Mutating a nanobody against an ArsR/SmtB family transcription factor

Target, an ArsR/SmtB family metalloregulator from Pseudonocardiaceae: MRSDDAISAAGLFKALADPVRVQLVALVRQAPAGEACFCDLADEFDMPQSSLSHHLKILVTAGVLSRERRGTWSWYRIEPGPLETLESLLQPGGPFREHPEDMARRGRCD

Starting nanobody: DVQLVESGGGLVQAGGSLRLSCAASGFTVSDYKMYWGRQAPGKGREWVSGISRLRGRTAYASSVKGRFTISRDNAKNTLYLQMNNLKPEDTALYYCVKNDDPSGSIHKLPEVGAYWGQGTQVTVSS

A model of the two together, with the target as the first chain:
């Protein structure tokens, strides 16, 4: 795993290391047409709008969500690339996991 | 065509319970913010309860919190209001409300872009 790839992956994990931000990503993914307005997301949390906006900014800055202003309200969508990156890290044979077949060969106490 | 038909109202003694139903047609209830509102004689329309479209999070007016429960049944495309421990001040015409405007809040009745049913009368005797 290259140093630049490690930096990028760490940024994605950092952006998702908060229960509110995990919930926000799930809510946007489940929303009709794969997008949700700030006002819809605000209905789902008991927190100040400035706090919710801060969480969304972190997700947008990390590239997990995209933001588009439509009149008065911002609309949010999932960016597929960052999530695909996280999936590839966790798959068997990826940077974090050996394939089960390779693991069996290397894991023997010989 | 959007239609909202309320039912389940009636005369009930104080301390009693009623369940209001709102049969919806022309749209899917879970795709929209939905509300119960009420209007007592000689008063304006009052927000009672709302339910969010994304996760179905509920909100209630302070006067009914702990006594009323909003819910929806997606299979029947129906909104409900379970009213327990009814008081004479709950006497009103109760309305089911649909909000088309995504900018609205579940904590107040929509001002624009709303559809209202005809209402069902609830009368609570002392």
């Amino acid at each position: 795993m290259r140093s630049d790839d490690a930096i990028s992956a760490a940024g994605l994990f950092k952006a998702l290391a908060d229960p509110v931000r995990v919930q926000l990503v799930a809510l946007v993914r489940q929303a009709p047409a794969g997008e949700a307005c700030f006002c819809d997301l605000a209905d789902e949390f008991d927190m100040p709008q400035s706090s919710l906006s801060h969480h969304l900014k972190i997700l947008v800055t990390a590239g997990v969500l995209s933001r588009e202003r439509r009149g008065t309200w911002s609309w949010y969508r999932i960016e597929p690339g960052p999530l695909e990156t996280l999936e590839s890290l966790l798959q068997p044979g990826g940077p974090f996991r050996e394939h089960p077949e390779d693991m069996a060969r290397r894991g023997r106490c010989d | 065509d959007v239609q909202l038909v309320e039912s389940g109202g009636g005369l009930v003694q104080a301390g009693g319970s009623l369940r209001l139903s709102c049969a919806a047609s022309g749209f899917t209830v879970s795709d929209y913010k939905m509300y119960w509102g009420r209007q007592a004689p000689g008063k304006g329309r009052e927000w009672v309860s709302g339910i969010s479209r994304l996760r179905g999070r509920t909100a209630y007016a302070s006067s009914v919190k702990g006594r009323f429960t909003i819910s929806r049944d997606n299979a029947k495309n129906t909104l409900y209001l379970q009213m327990n421990n009814l008081k004479p001040e709950d006497t009103a015409l109760y309305y089911c409300v649909k909000n088309d405007d995504p900018s609205g809040s579940i904590h107040k009745l929509p001002e624009v872009g709303a559809y209202w049913g005809q209402g069902t009368q609830v009368t609570v005797s002392s």

The site includes the target's acidic Asp40, Asp43, Glu44 and Asp46, along with Leu27, Cys39, Trp73 and Trp75. The nanobody meets it with Lys33 in CDR1, Ser52, Arg53, Leu54, Arg55 and Arg57 in CDR2, and Pro102, Ser103 and Ile106 in CDR3. Numbering is sequential along each chain rather than by an antibody scheme.

All structures and binding changes here are computed predictions, not observations. Every mutation is in the nanobody, and each mutant is compared with its parent, the best design so far.

1. How does the R57G/S103H/I106L mutant bind compared with the parent? It is predicted to bind far more weakly, with no reliable pose. In the parent, Arg57 hydrogen-bonds to the backbone of target Asp43 and Phe45, Ser103 rests on target Trp73, and Ile106 lies against Asp43. Glycine cannot replace arginine's reach, but the three effects cannot be separated.

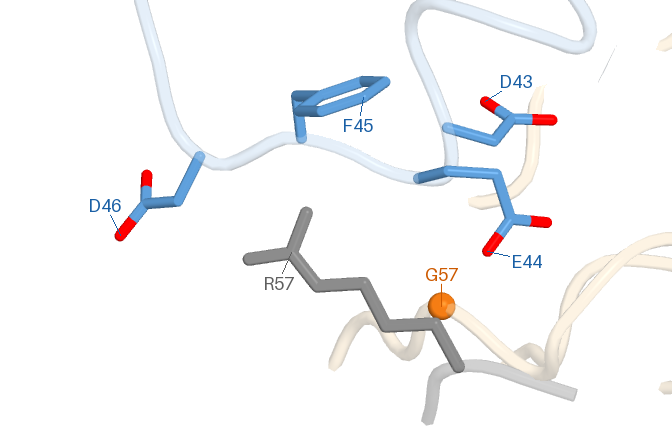
R57G beside target Asp43, Glu44, Phe45 and Asp46, with the old side chain gray, the new one orange and target residues blue. Throughout, dashed lines are the polar contacts of just the one model drawn; the text follows the consensus of the predictions, so the two can differ.

2. Does S52V/R57Q/S103H gain or lose affinity? It loses a great deal in the prediction, and its placement is uncertain. Valine lacks the hydroxyl that Ser52 offers target Glu44, and glutamine removes a positive charge near target Asp46. Either could matter, as could the histidine.

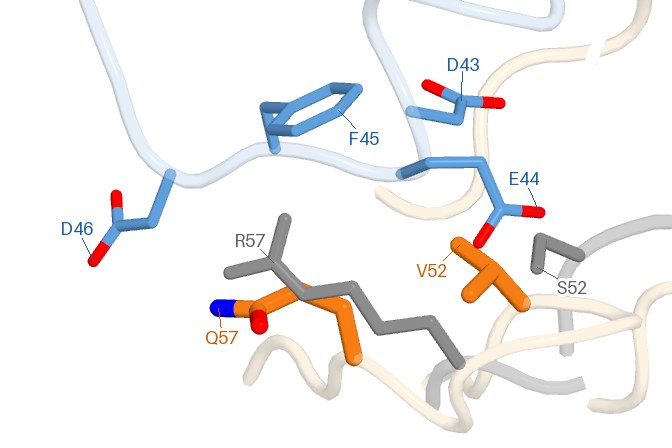
S52V and R57Q with target Asp43, Glu44, Phe45 and Asp46.

3. Is P102G worth making for tighter binding? Probably not; predicted binding is about the same. Pro102 lies against target Trp75, whereas glycine only grazes target Cys37, Cys39 and Asp40. The binder's Lys33 gains a hydrogen bond to the Cys39 backbone, while Arg57 loses its bond to target Phase45's backbone. The proline seems dispensable, and the parent stays.

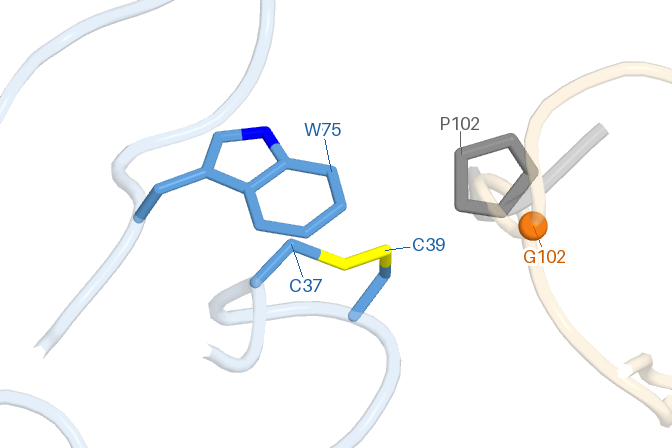
P102G with target Cys37, Cys39 and Trp75.

4. How well does R55I/S103R bind? Far more weakly than the parent, by prediction, and no convincing complex forms. Arg55 makes a salt bridge and hydrogen bonds with target Glu44, which an isoleucine side chain cannot do. The long, charged Arg103 may also suit target Trp73 poorly.

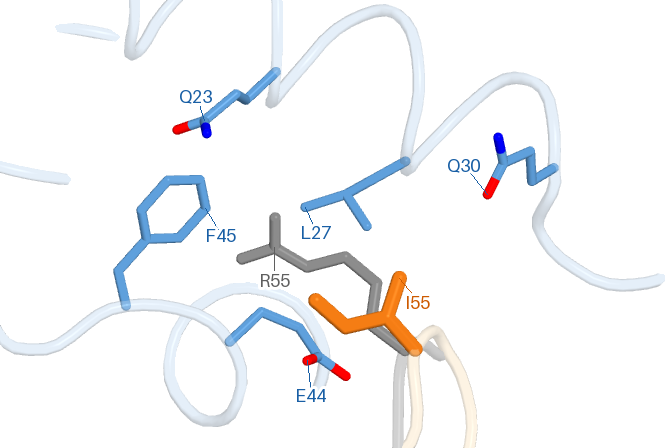
R55I with target Leu27, Gln30, Glu44 and Phe45.

5. Does S52D/R57Y/S103R raise or lower affinity? Computed affinity falls steeply, leaving no dependable pose. Aspartate puts a negative charge where Ser52 bonds to target Glu44, and tyrosine removes a positive one nearby. Repulsion is plausible, though Arg103 may contribute too.

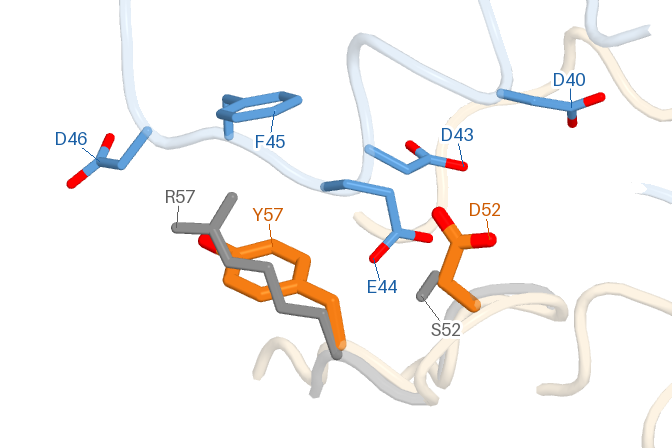
S52D and R57Y laid onto the parent's pose, with target Asp40, Asp43, Glu44 and Asp46.

6. Is K33V worth synthesizing? No, it is predicted to bind far worse and cannot be placed with confidence. Lys33 forms salt bridges with target Asp40 and Asp43, and valine is short and uncharged. This lone mutation suggests that the charge pairing anchors the interface.

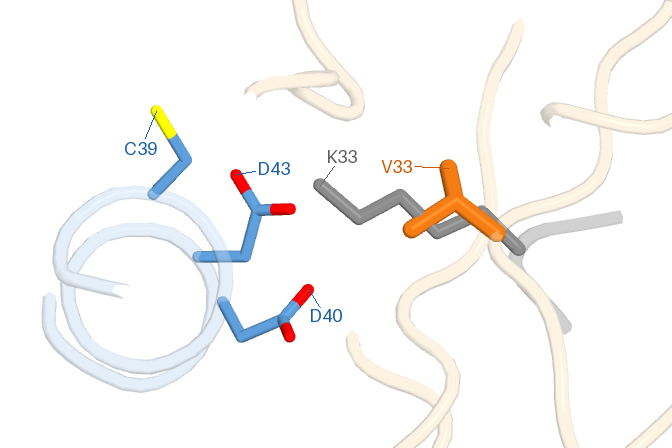
K33V with target Cys39, Asp40 and Asp43.

7. How does R53Y/G104R compare with the parent? Its modelled binding is far weaker, with no settled pose. Arg53 touches target Pro32 and pairs with Asp40, a salt bridge tyrosine cannot make. Gly104 only brushes target Asp43, but arginine there could crowd or stiffen CDR3.

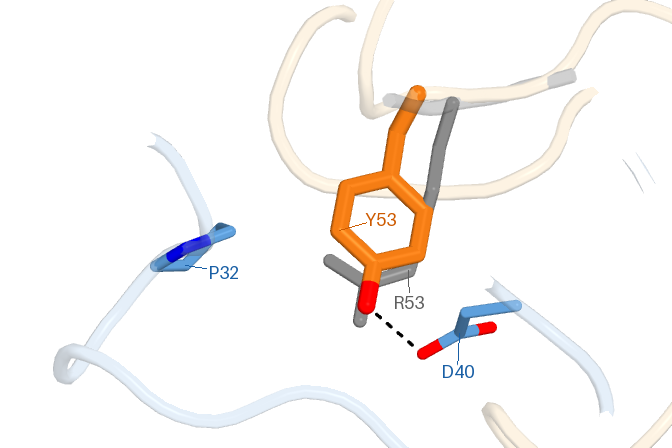
R53Y with target Pro32 and Asp40.

8. Does K33L/R57Y gain or lose affinity? The prediction is a large loss, with no trustworthy pose. Leucine gives up the salt bridges to target Asp40 and Asp43, and tyrosine displaces the arginine lying along target Glu44 to Asp46. Given K33V, the first mutation might be enough to explain it.

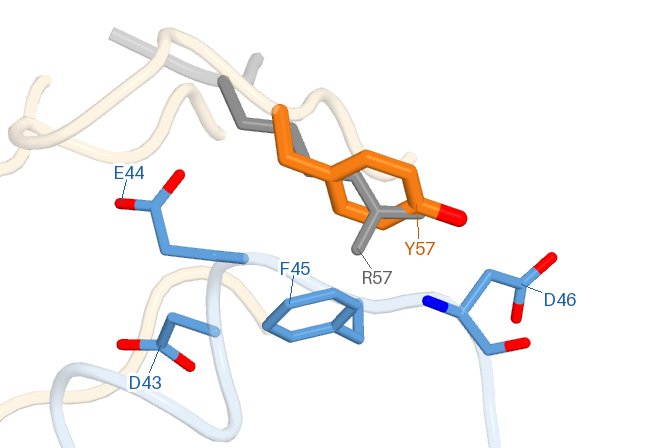
R57Y with target Asp43, Glu44, Phe45 and Asp46.

9. Is K33R/H107R worth making? Likely yes; it is predicted to bind more tightly and becomes the parent. Arg33 keeps both salt bridges, packs against target Asp43 and hydrogen-bonds to the backbone of target Cys39. Arg107 reaches the Asp43 backbone, where His107 had no lasting contact. The binder's Arg57 loses its bond to that backbone, while Ser52 now rests on Asp43. Arginine's broad, hydrogen-bonding tip plausibly helps at either position.

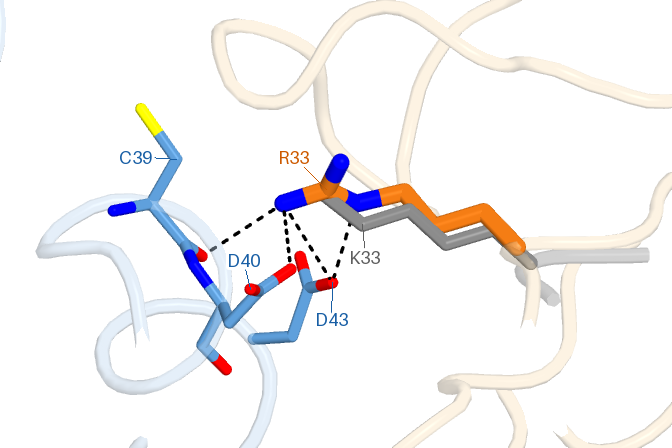
K33R with target Cys39, Asp40 and Asp43.

10. How does L54F bind relative to this parent? More weakly, according to the prediction. Leu54 fits against target Leu27, Ala31, Asp40 and Glu44; phenylalanine keeps only Ala31 and Glu44. The binder's Arg55 also leaves Leu27, and Arg107 loses its bond to target Asp43. The rigid ring probably fits badly and shifts the loops.

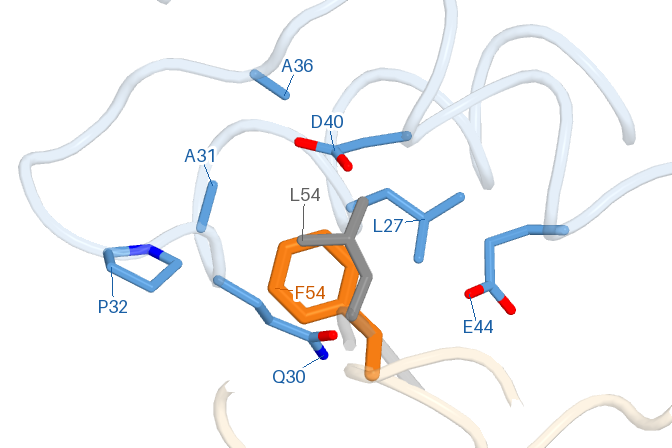
L54F with target Leu27, Ala31, Asp40 and Glu44.

11. Does R33G/S52I raise or lower affinity? Predicted affinity drops sharply, and the pose is unresolved. Glycine removes the side chain holding target Cys39, Asp40 and Asp43, while isoleucine removes the hydroxyl bonded to Glu44. Both leave acidic groups without their partners.

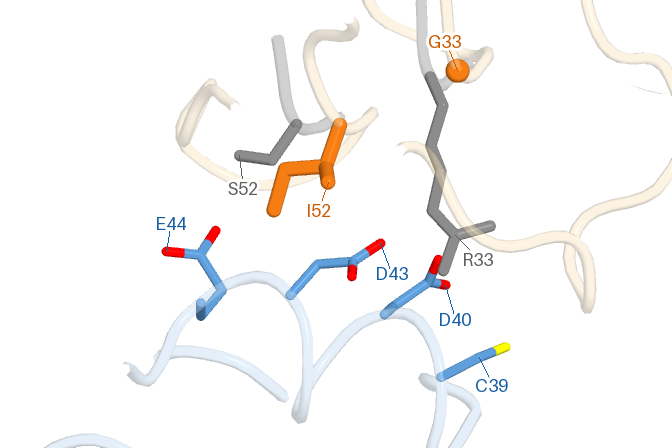
R33G and S52I with target Cys39, Asp40, Asp43 and Glu44.

12. Is R33V worth synthesizing? No, it is expected to bind worse, again without a reliable pose. Valine cannot pair with target Asp40 or Asp43. Even with Arg107 present, the binder seems to need a positive charge at 33.

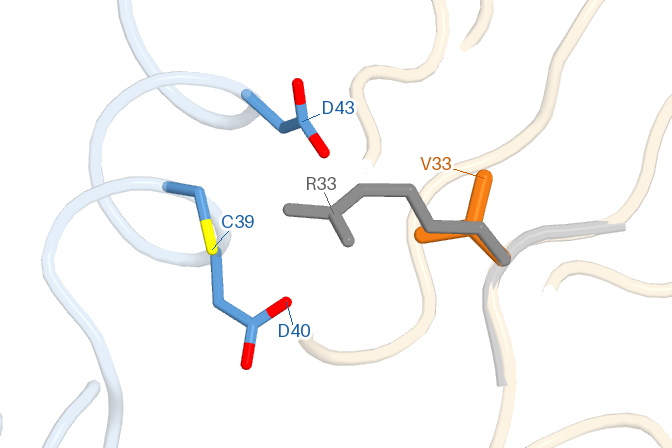
R33V with target Cys39, Asp40 and Asp43.

13. How does R57K bind compared with the parent? It is predicted to bind more tightly and is carried forward. Arg57 lies on target Glu44 and Phe45 and bonds to the Glu44 backbone. Lysine still lies on Glu44 but forms a salt bridge with target Asp46. The binder's Arg107 also gains Asp46 and the backbone of target Ala42 and Phe45, though Arg53 packs less against target Asp40. The slimmer lysine may leave room for Arg107.

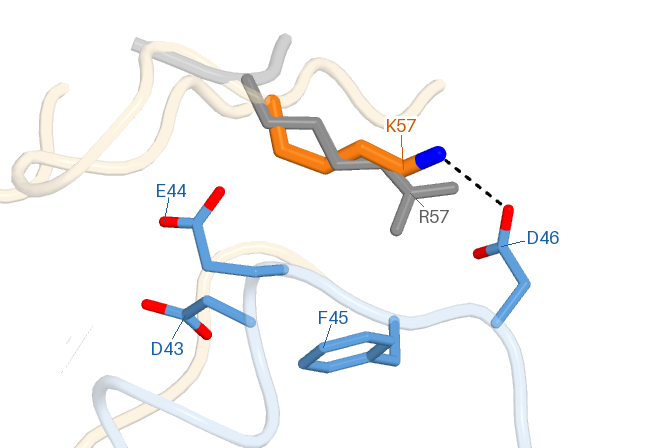
R57K with target Asp43, Glu44, Phe45 and Asp46.

14. Does R33K/R53P/S105F gain or lose affinity? It loses heavily in the model. Phe105 covers target Cys39, Ala42, Gln49 and Trp73, where serine only skimmed Asp43. However, Lys33 keeps just the salt bridges, Pro53 abandons target Asp40, and the binder's Ser52 and Leu54 lose packing. Proline may distort CDR2; the added contacts evidently do not secure a gain.

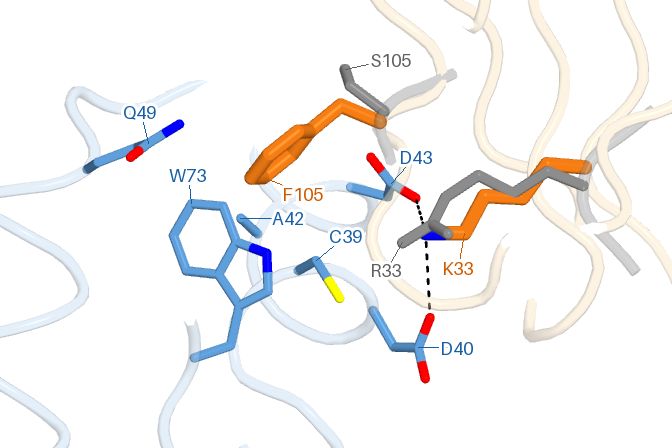
R33K and S105F with target Cys39, Asp40, Ala42, Asp43, Gln49 and Trp73.

15. Is S52M/R53G worth making? No, computed binding is far worse and the pose uncertain. Methionine puts bulk where serine sits against target Asp43 and bonds to Glu44, and glycine removes the salt bridge to Asp40. Either could be responsible.

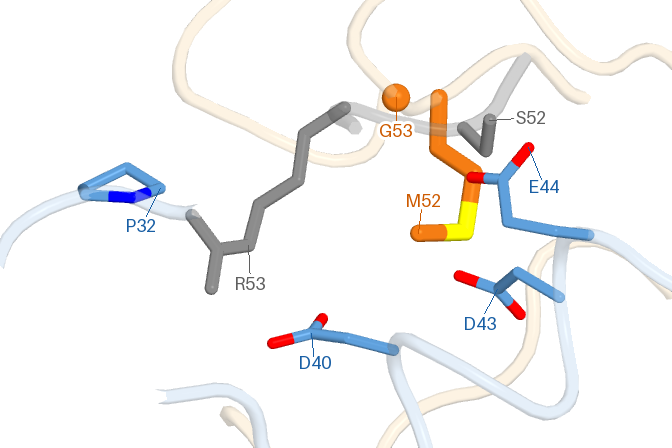
S52M and R53G laid onto the parent's pose, with target Pro32, Asp40, Asp43 and Glu44.

16. How well does R33S/S52I/S103K bind? It is predicted to bind far more weakly, with no credible pose. Ser33 cannot form salt bridges with target Asp40 and Asp43, and Ile52 has no hydroxyl for Glu44. Lys103 adds a charge, but at a position facing target Trp73.

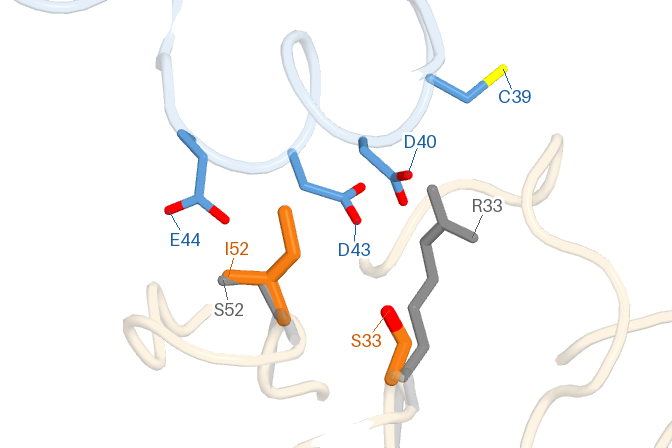
R33S and S52I laid onto the parent's pose, with target Cys39, Asp40, Asp43 and Glu44.

17. Does L54M/R55T/S103Y raise or lower affinity? Predicted affinity rises, making this the parent. Flexible Met54 trades target Ala31 for Leu27 while keeping Asp40 and Glu44. Thr55 gives up Leu27 but hydrogen-bonds to Glu44. Ser103 touched only target Trp73, whereas tyrosine covers Cys37, Cys39, Trp73 and Trp75 and hydrogen-bonds to Trp75, which the binder's Pro102 leaves. The ring is a plausible contributor, but no mutant isolates it.

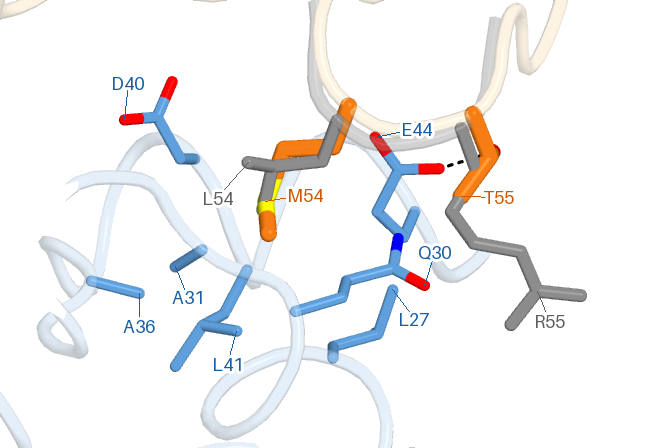
L54M and R55T with target Leu27, Ala31, Asp40 and Glu44.

18. Is R53K worth synthesizing? Probably not; predicted binding is essentially unchanged, so the parent stays. Lysine preserves the salt bridge to target Asp40, although the binder's Arg33 loses its packing against Asp43. Either positive side chain appears to serve.

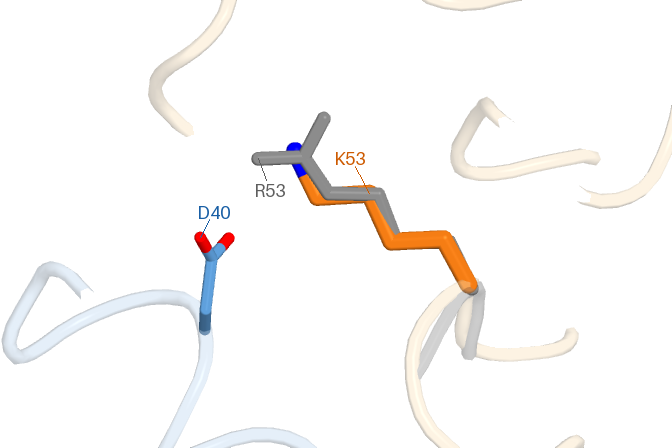
R53K with target Asp40.

The best design is mutant 17, which carries K33R, L54M, R55T, R57K, S103Y and H107R. It has a confidently modelled interface and is predicted to bind far better than the start.

Final nanobody: DVQLVESGGGLVQAGGSLRLSCAASGFTVSDYRMYWGRQAPGKGREWVSGISRMTGKTAYASSVKGRFTISRDNAKNTLYLQMNNLKPEDTALYYCVKNDDPYGSIRKLPEVGAYWGQGTQVTVSS

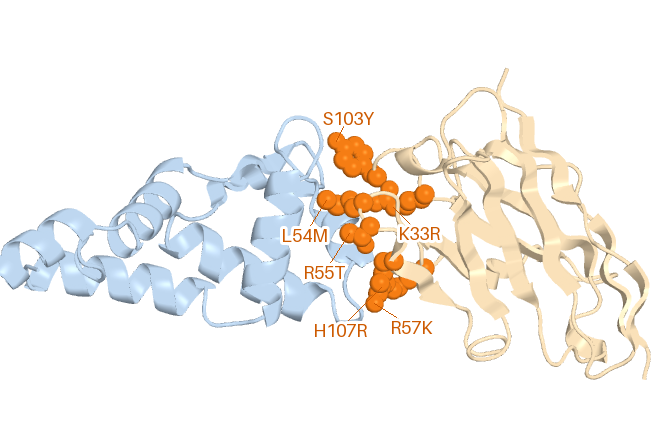
The final complex, with the target pale blue, the binder pale orange and side chains that differ from the start as orange spheres.

The predictions favor a binder that meets this target's acidic stretch with well-placed positive charges: arginine at 33 for Asp40 and Asp43, arginine or lysine at 53 for Asp40, and lysine at 57 with arginine at 107 for Asp46 and the nearby backbone. Around target Glu44, the favored design has small hydroxyl side chains at binder positions 52 and 55 and a flexible hydrophobic one at 54. Its Ile106 rests on target Asp43, and its Tyr103 covers the target's cysteine and tryptophan patch.

The clearest things to avoid are an uncharged residue at 33 and phenylalanine at 54. Replacing Ser52, removing the charge at 53 or 57, and putting histidine, lysine or arginine at 103 also accompany large predicted losses, but only in combined mutants, so those cautions are less certain.